The starting design was a nanobody of 113 residues set against an HTH lysR-type domain-containing protein from Pararhodobacter oceanensis.

Target sequence: MNDAQRDYDIARLRTFVAIVKTGDLQAAAEQLKTSHAQVSVRLRSLEDHWGVELFKRTPSGMILTAAGAALLPKARAILAESNPNPIRKRHDPGG

Starting nanobody: DVQLVESGGGLVQPGGSLRLSCAASESSLFSKGMAWYRQGPGEQRELVAVISSGGGTIYADSVKGRFTISRDNAKNMVYLLMSNLRPEDTAVYYCNRKRKPPWGQGTQVTVSS

Backbone model:
Amino acid sequence: MNDAQRDYDIARLRTFVAIVKTGDLQAAAEQLKTSHAQVSVRLRSLEDHWGVELFKRTPSGMILTAAGAALLPKARAILAESNPNPIRKRHDPGG
Amino acid sequence: DVQLVESGGGLVQPGGSLRLSCAASESSLFSKGMAWYRQGPGEQRELVAVISSGGGTIYADSVKGRFTISRDNAKNMVYLLMSNLRPEDTAVYYCNRKRKPPWGQGTQVTVSS
């Protein structure tokens, strides 16, 4: 077991990115084909693990905190590495 | 309630280095993540660096490559090694979990020639 794998649990990172994309916990749950409750639990678990809040609630929806904004590029990179087509990113310059 | 005590600040010239320390009164505090924040004169408190319970790290863009956050669970300590310091790093530095009050007194870092 390695602690880096716990830091970058794919399910929690997918949940994080889905909330970023949709701005809403219910919409993220629909995108992930899971419940609102599960999204909320995964978000809270991720925030406890990092010791920071990743979103703040506003009238226009859920927006990233500074910590969330700093995590996002790491989360996207990790999720892209678990993609079964990693060469696509390096190769497809348009042709 | 857990008390966090920041230390290690001081006056340093540009390009210099300091190591800040965050001591906790309870060892269980570091079973979760911890972060450093800073507040410059007339500014709002901003995130500097985060260390997760598993040792992963996140840095603000303004400090990437210059600052290193670390933890020593045996000593119940979290550290911030600051290198290549600049005048804009001048601030009171705080450690905290989940941005929750009460904040400690912080430790002053002043970067000036």

Residues are numbered sequentially along each chain, without antibody numbering. All structures and changes in binding described here were computed, not measured.

The nanobody sat over the target's helical D48, H49 and W50 and the loop that follows them. From CDR2, V50, S52 and I58 surrounded the target's W50, while S52 and G56 hydrogen-bonded to target D7, S53 to target H49, and T57 to target K74. G33 in CDR1 made backbone hydrogen bonds with target D48 and H49, and K98 in CDR3 formed a salt bridge with that D48. Framework L47 rested on the target's A66 and A67.

Every change below was made to the nanobody, starting from the incumbent, the best design up to that point.

## Variant 1: position 58

With I58K, predicted affinity for the target fell sharply. The CDR2 isoleucine had lain against the target's W50, A70 and L71, and with lysine the complex could not be placed reliably. This nonpolar patch probably offered little compensation for burying a charge.

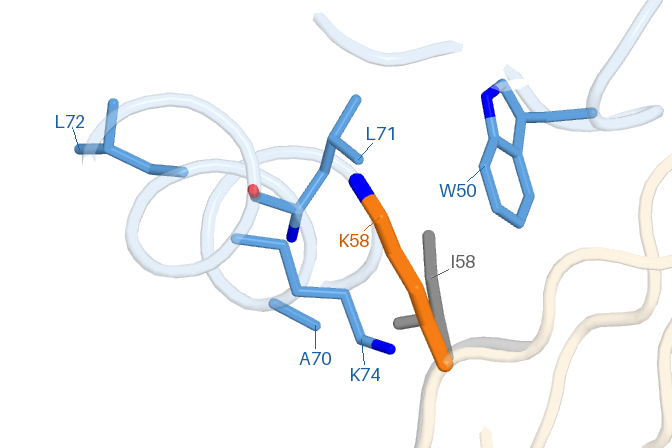
I58K, overlaid on the earlier pose near target W50, A70 and L71, with the old side chain gray, the new one orange and target residues blue. Each close-up shows one of several predicted models, with close polar atoms joined by dashes; the text goes by what most predictions agree on, which may be fewer bonds.

## Variant 2: positions 52, 53 and 56

The takeaway for S52Y, S53G and G56T was that modelled binding deteriorated badly. The original residues had supplied hydrogen bonds to target D7 and H49, and no dependable pose emerged without them. Tyrosine may have been too bulky, but the three changes could not be judged separately.

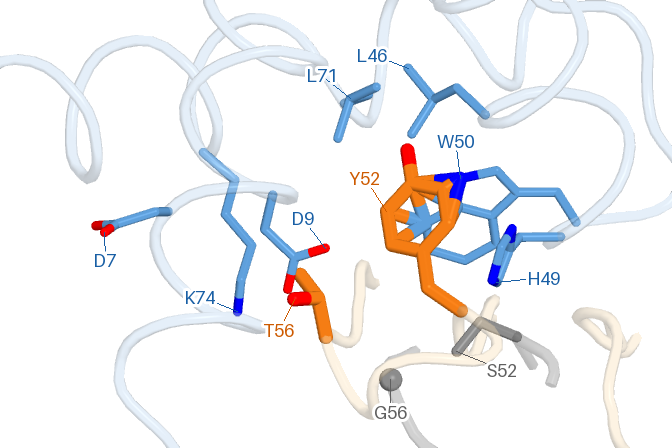
S52Y and G56T near target D7, H49 and W50.

## Variant 3: position 53

Following S53A, the nanobody was predicted to bind more strongly. Alanine gave up one of serine's hydrogen bonds to target H49 but kept the backbone one, and it nestled against H49 and target D3. The hydroxyl was apparently dispensable, perhaps because its bond did not repay the cost of shedding water. This variant became the incumbent.

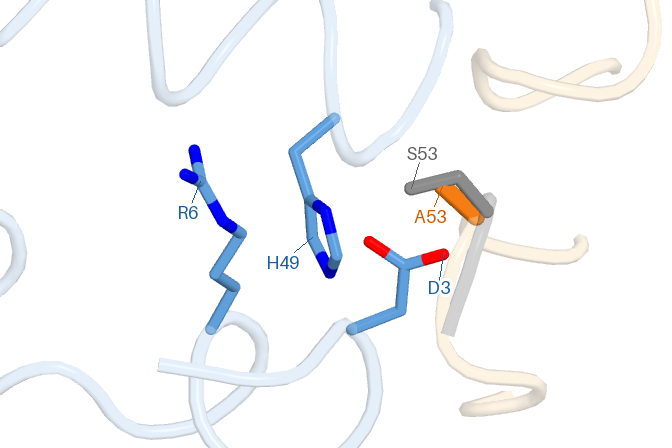
S53A beside target D3, R6 and H49.

## Variant 4: position 50

Per the model, V50Q greatly lowered affinity. The nanobody's valine had fitted against the target's W50 and V52, whereas glutamine left the binding arrangement uncertain. A longer, polar side chain was probably a poor match for those two hydrophobic neighbours.

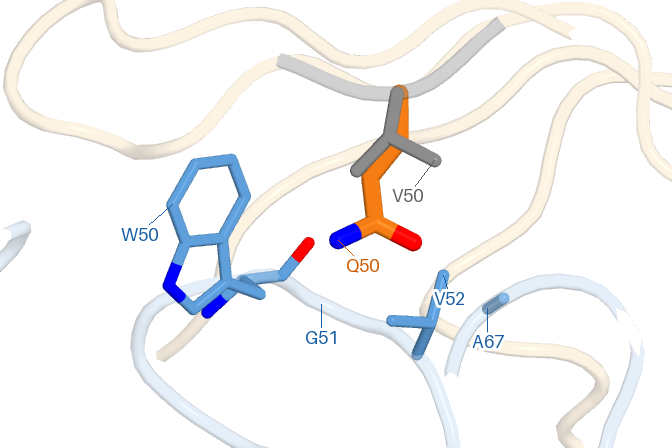
V50Q, overlaid on the earlier pose near target W50, G51 and V52.

## Variant 5: positions 53, 54 and 58

Once the nanobody carried A53P, G54L and I58V, its computed affinity dropped steeply. Proline, which has no backbone NH, lost the hydrogen bond to target H49, and the nanobody's S52 also lost its contact there. L54 reached target D3, R6, D7 and H49, and V58 kept isoleucine's partners. The broken backbone bond was a plausible cause, though it was not isolated.

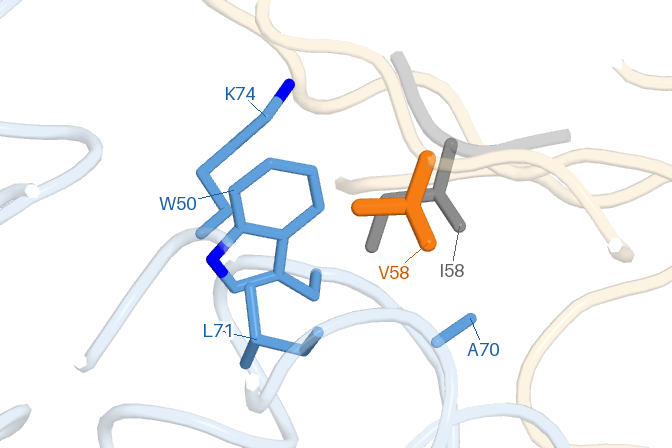
I58V against target W50, A70 and L71.

## Variant 6: positions 33, 52 and 57

For G33Q, S52N and T57L, the upshot was far poorer predicted binding. The replaced residues had hydrogen-bonded to target D48 and H49, D7, and K74 respectively, and the variant had no convincing placement. All three side chains grew, so crowding was possible at any of them.

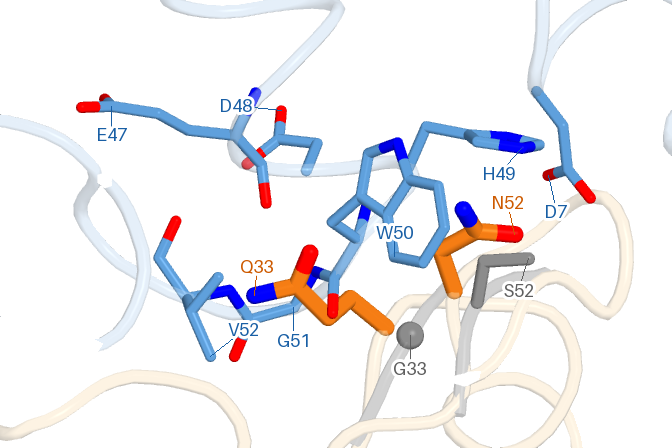
G33Q and S52N, overlaid on the earlier pose near target D7, D48, H49 and W50.

## Variant 7: position 52

After S52R, the nanobody was expected to bind much more weakly. Serine had tucked against target H49 and W50 while hydrogen-bonding to D7. Arginine might in principle pair with that aspartate, yet no trustworthy complex resulted. Along with the tyrosine and asparagine variants, this suggested that space mattered more here than complementary charge.

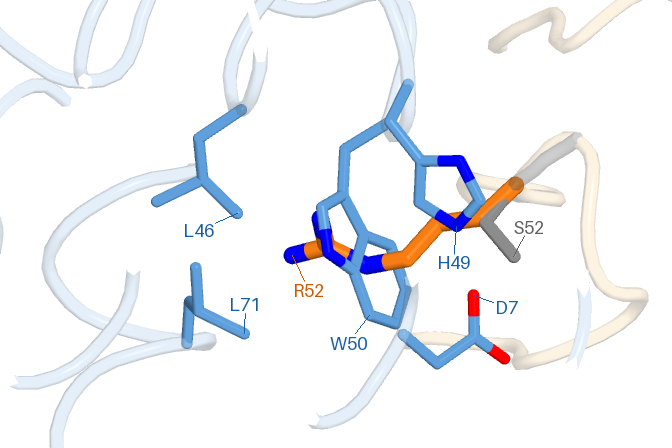
S52R, overlaid on the earlier pose near target D7, H49 and W50.

## Variant 8: positions 58 and 98

According to the model, I58T with K98R lowered affinity. Threonine hydrogen-bonded to the backbone of target A70 but let go of W50 and L71. In CDR3, arginine kept the salt bridge to target D48 and added others to E47 and E53, while approaching the positive R44. The added polar contacts may not have offset the lost hydrophobic ones and that repulsion.

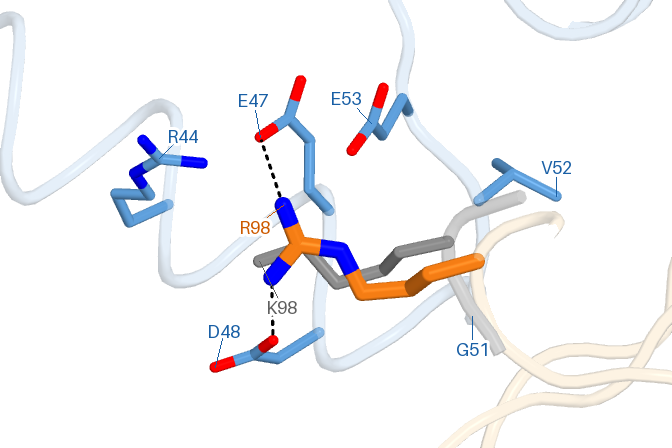
K98R among target R44, E47, D48 and E53.

## Variant 9: positions 33 and 34

With G33E and M34F in CDR1, predicted affinity fell a long way. Glutamate pressed on target W50 and G51 but lost glycine's backbone bonds to D48 and H49, and F34 made no lasting contact. The nanobody's L47, V50 and A53 each lost an interaction too, suggesting that added bulk had shifted the whole binding face.

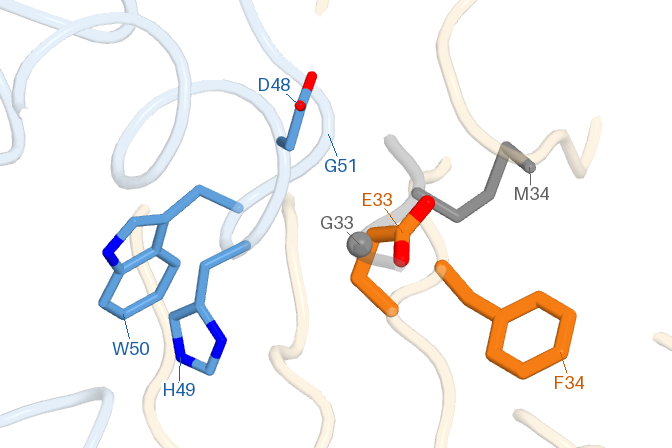
G33E and M34F near target D48, H49, W50 and G51.

## Variant 10: positions 55 and 98

The takeaway for G55S and K98L was that modelled binding improved. S55 only grazed target D7, as glycine had. Leucine surrendered the salt bridge to target D48, kept the backbone bond to G51, and lay against E47, G51 and V52. Nonpolar contact may have suited this loop better than charge, although neither change was tested alone. Both entered the incumbent.

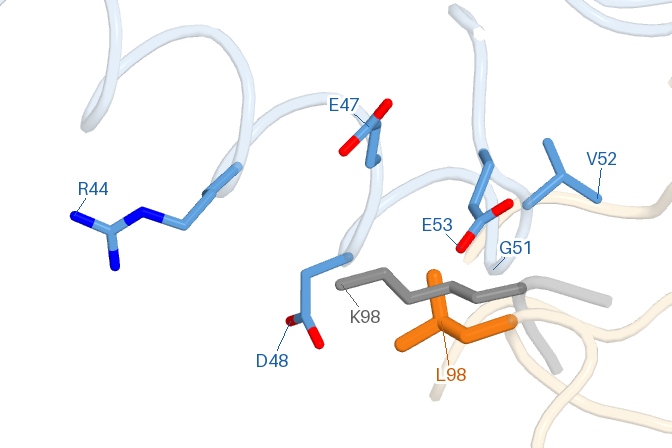
K98L beside target E47, G51 and V52.

## Variant 11: position 55

Following S55L, the nanobody bound more weakly in the prediction. Both serine and leucine merely brushed target D7, so the contacts did not explain the decline.

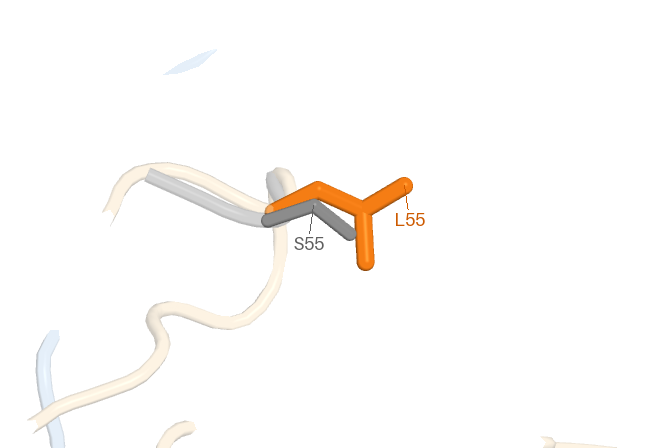
S55L, with no target residue near enough to be drawn.

## Variant 12: positions 31 and 98

Per the model, S31D and L98Y reduced affinity. D31 lost serine's faint contact with target D3, while tyrosine kept leucine's partners, hydrogen-bonded to target E47 and reached E53. Elsewhere, the nanobody's G33 gained a backbone bond to target D48, but its R97 lost a salt bridge there, its A53 eased off H49, and its R99 came up against the like-charged R44. These rearrangements may have outweighed the gains.

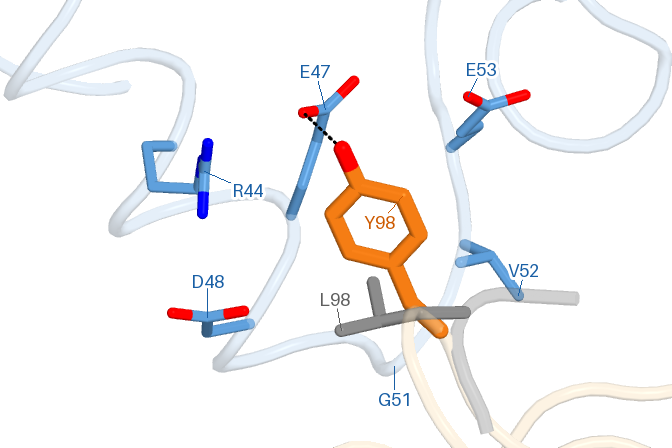
L98Y among target E47, G51, V52 and E53.

## Variant 13: position 55

When the nanobody carried S55T, its expected affinity held steady. Threonine gained a backbone hydrogen bond to target D7, while the nanobody's S52 lost contact with H49, and the two effects may have cancelled. The incumbent kept serine.

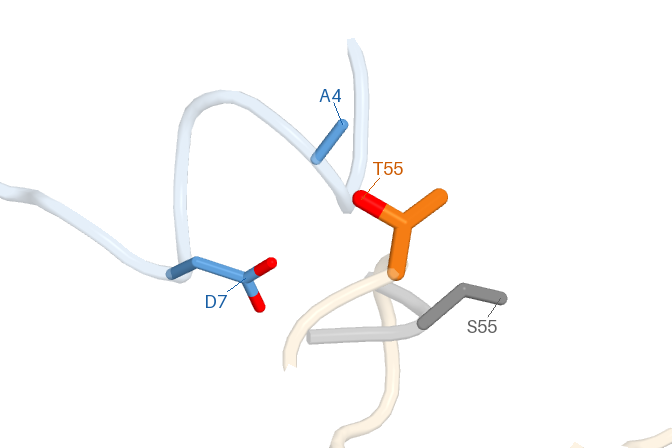
S55T near target A4 and D7.

## Variant 14: positions 31, 53 and 98

For S31Y, A53H and L98T, the result was a large loss of predicted binding. Y31 found no stable partner, and H53 kept only the backbone bond to target H49. Threonine just skimmed target G51, losing leucine's backbone bond and its contacts with E47 and V52. A new salt bridge from the nanobody's K100 to target E53 apparently could not compensate.

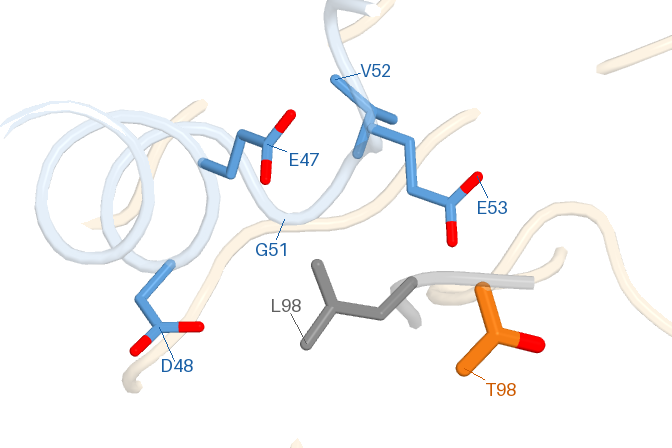
L98T near target E47, G51 and V52.

## Variant 15: positions 30, 58 and 99

After F30I, I58L and R99S, the nanobody was predicted to bind more tightly. Leucine kept the contacts with target W50, A70 and L71 and extended them to K74, although the nanobody's A53 lost its snug fit against H49. Positions 30 and 99 made no persistent contact before or after. Leucine's fit was the most visible explanation, but indirect effects of the other two remained possible. All three were carried forward.

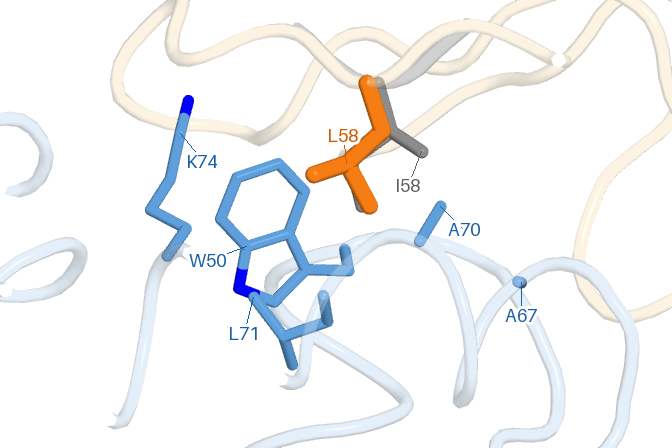
I58L against target W50, A70, L71 and K74.

## Variant 16: positions 33 and 56

In the model, G33P with G56A cut affinity severely. G33, by now only lightly touching the target, gave way to a proline lying on H49, W50 and G51. A56 met target D7 and W50 but lost the backbone bond to D7. In CDR3, R97 lost its bonds to target D48, and L98 left E47. The glycines had probably allowed a closer approach.

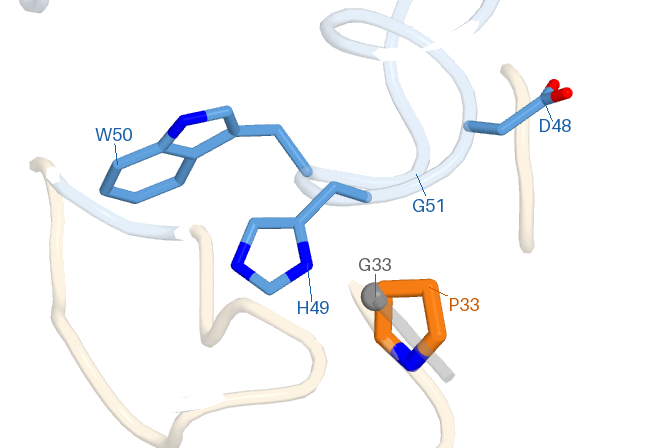
G33P against target H49, W50 and G51.

## Variant 17: positions 53, 58 and 99

With A53I, L58I and S99N, computed affinity fell. I53 added contact with target H49 and N99 grazed target E53, while I58 no longer reached K74. This was consistent with a preference for leucine at 58, without establishing it.

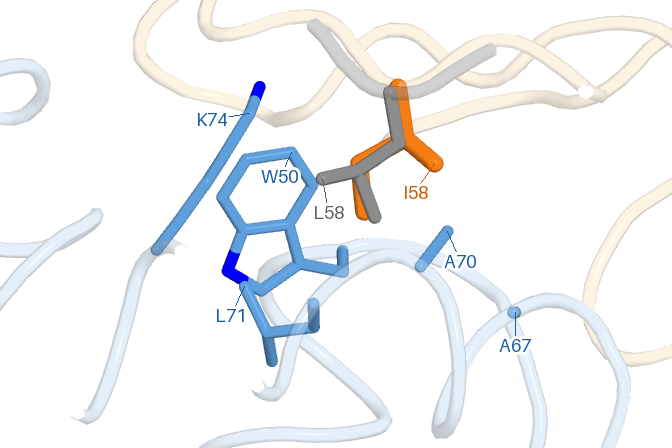
L58I near target W50, A70, L71 and K74.

## Variant 18: positions 33 and 96

The takeaway for G33D and N96K was that predicted binding deteriorated greatly. G33 had lightly touched target residues D48 through G51, and N96 just G51. The variant yielded no credible pose, possibly because two larger, charged side chains crowded that stretch, with aspartate near the acidic D48.

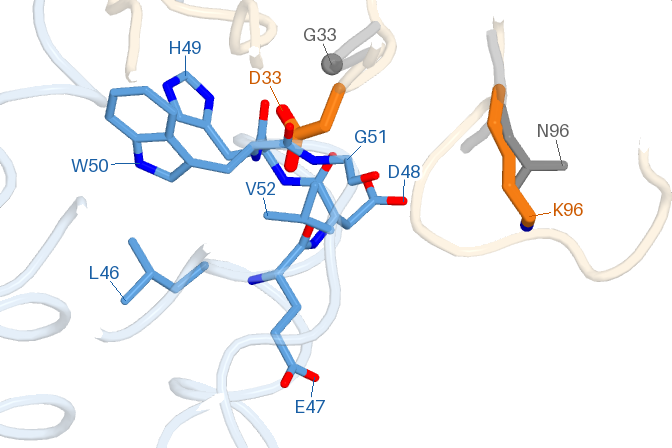
G33D and N96K, overlaid on the earlier pose near target D48, H49, W50 and G51.

## Variant 19: positions 53, 54 and 100

Following A53K, G54H and K100R, the nanobody was expected to bind more weakly. K53 kept the backbone bond to target H49 but exchanged contact with D3 for contact with H49. H54 hydrogen-bonded to target D3 and touched R6 and H49, while R100 stayed clear of the target. The nanobody's S52 lost contact with H49, hinting that the larger residues had displaced CDR2.

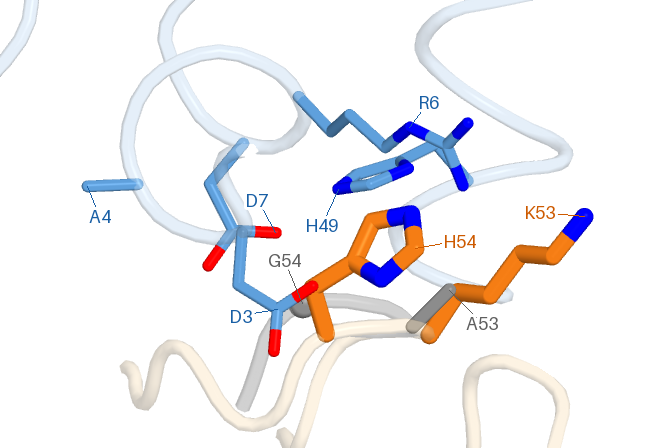
G54H and A53K near target D3, R6, D7 and H49.

## The resulting design

Variant 15 was the best overall, carrying F30I, S53A, G55S, I58L, K98L and R99S. It was predicted to bind far better than the starting design, with a confidently modelled interface.

Final nanobody: DVQLVESGGGLVQPGGSLRLSCAASESSLISKGMAWYRQGPGEQRELVAVISAGSGTLYADSVKGRFTISRDNAKNMVYLLMSNLRPEDTAVYYCNRLSKPPWGQGTQVTVSS

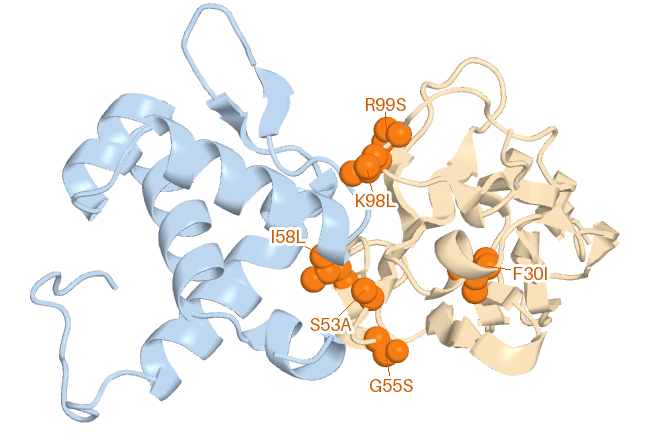
The whole final complex, with the target pale blue, the nanobody pale orange and side chains that differ from the start as orange spheres.

## What the target wants from a binder

The predictions favoured hydrophobic side chains around the target's W50: valine at nanobody position 50 and leucine at 58, with L47 resting on target A66 and A67. In CDR3, they favoured a design with leucine at 98 against target E47, G51 and V52, and R97 supplying the salt bridge to D48.

The rest of CDR2 did best with small residues. Serine at 52 and glycine at 56 hydrogen-bonded to target D7, alanine at 53 kept a backbone bond to H49, and the backbone of T57 held K74. Position 55 accepted serine or threonine but fared worse with leucine.

The clearest things to avoid were glutamine at 50, arginine at 52 and lysine at 58. Every variant that replaced the glycine at 33, 54 or 56 also lost predicted affinity, though always alongside other changes. Overall, the predictions favoured close nonpolar fit and preserved backbone hydrogen bonds over added bulk or charge.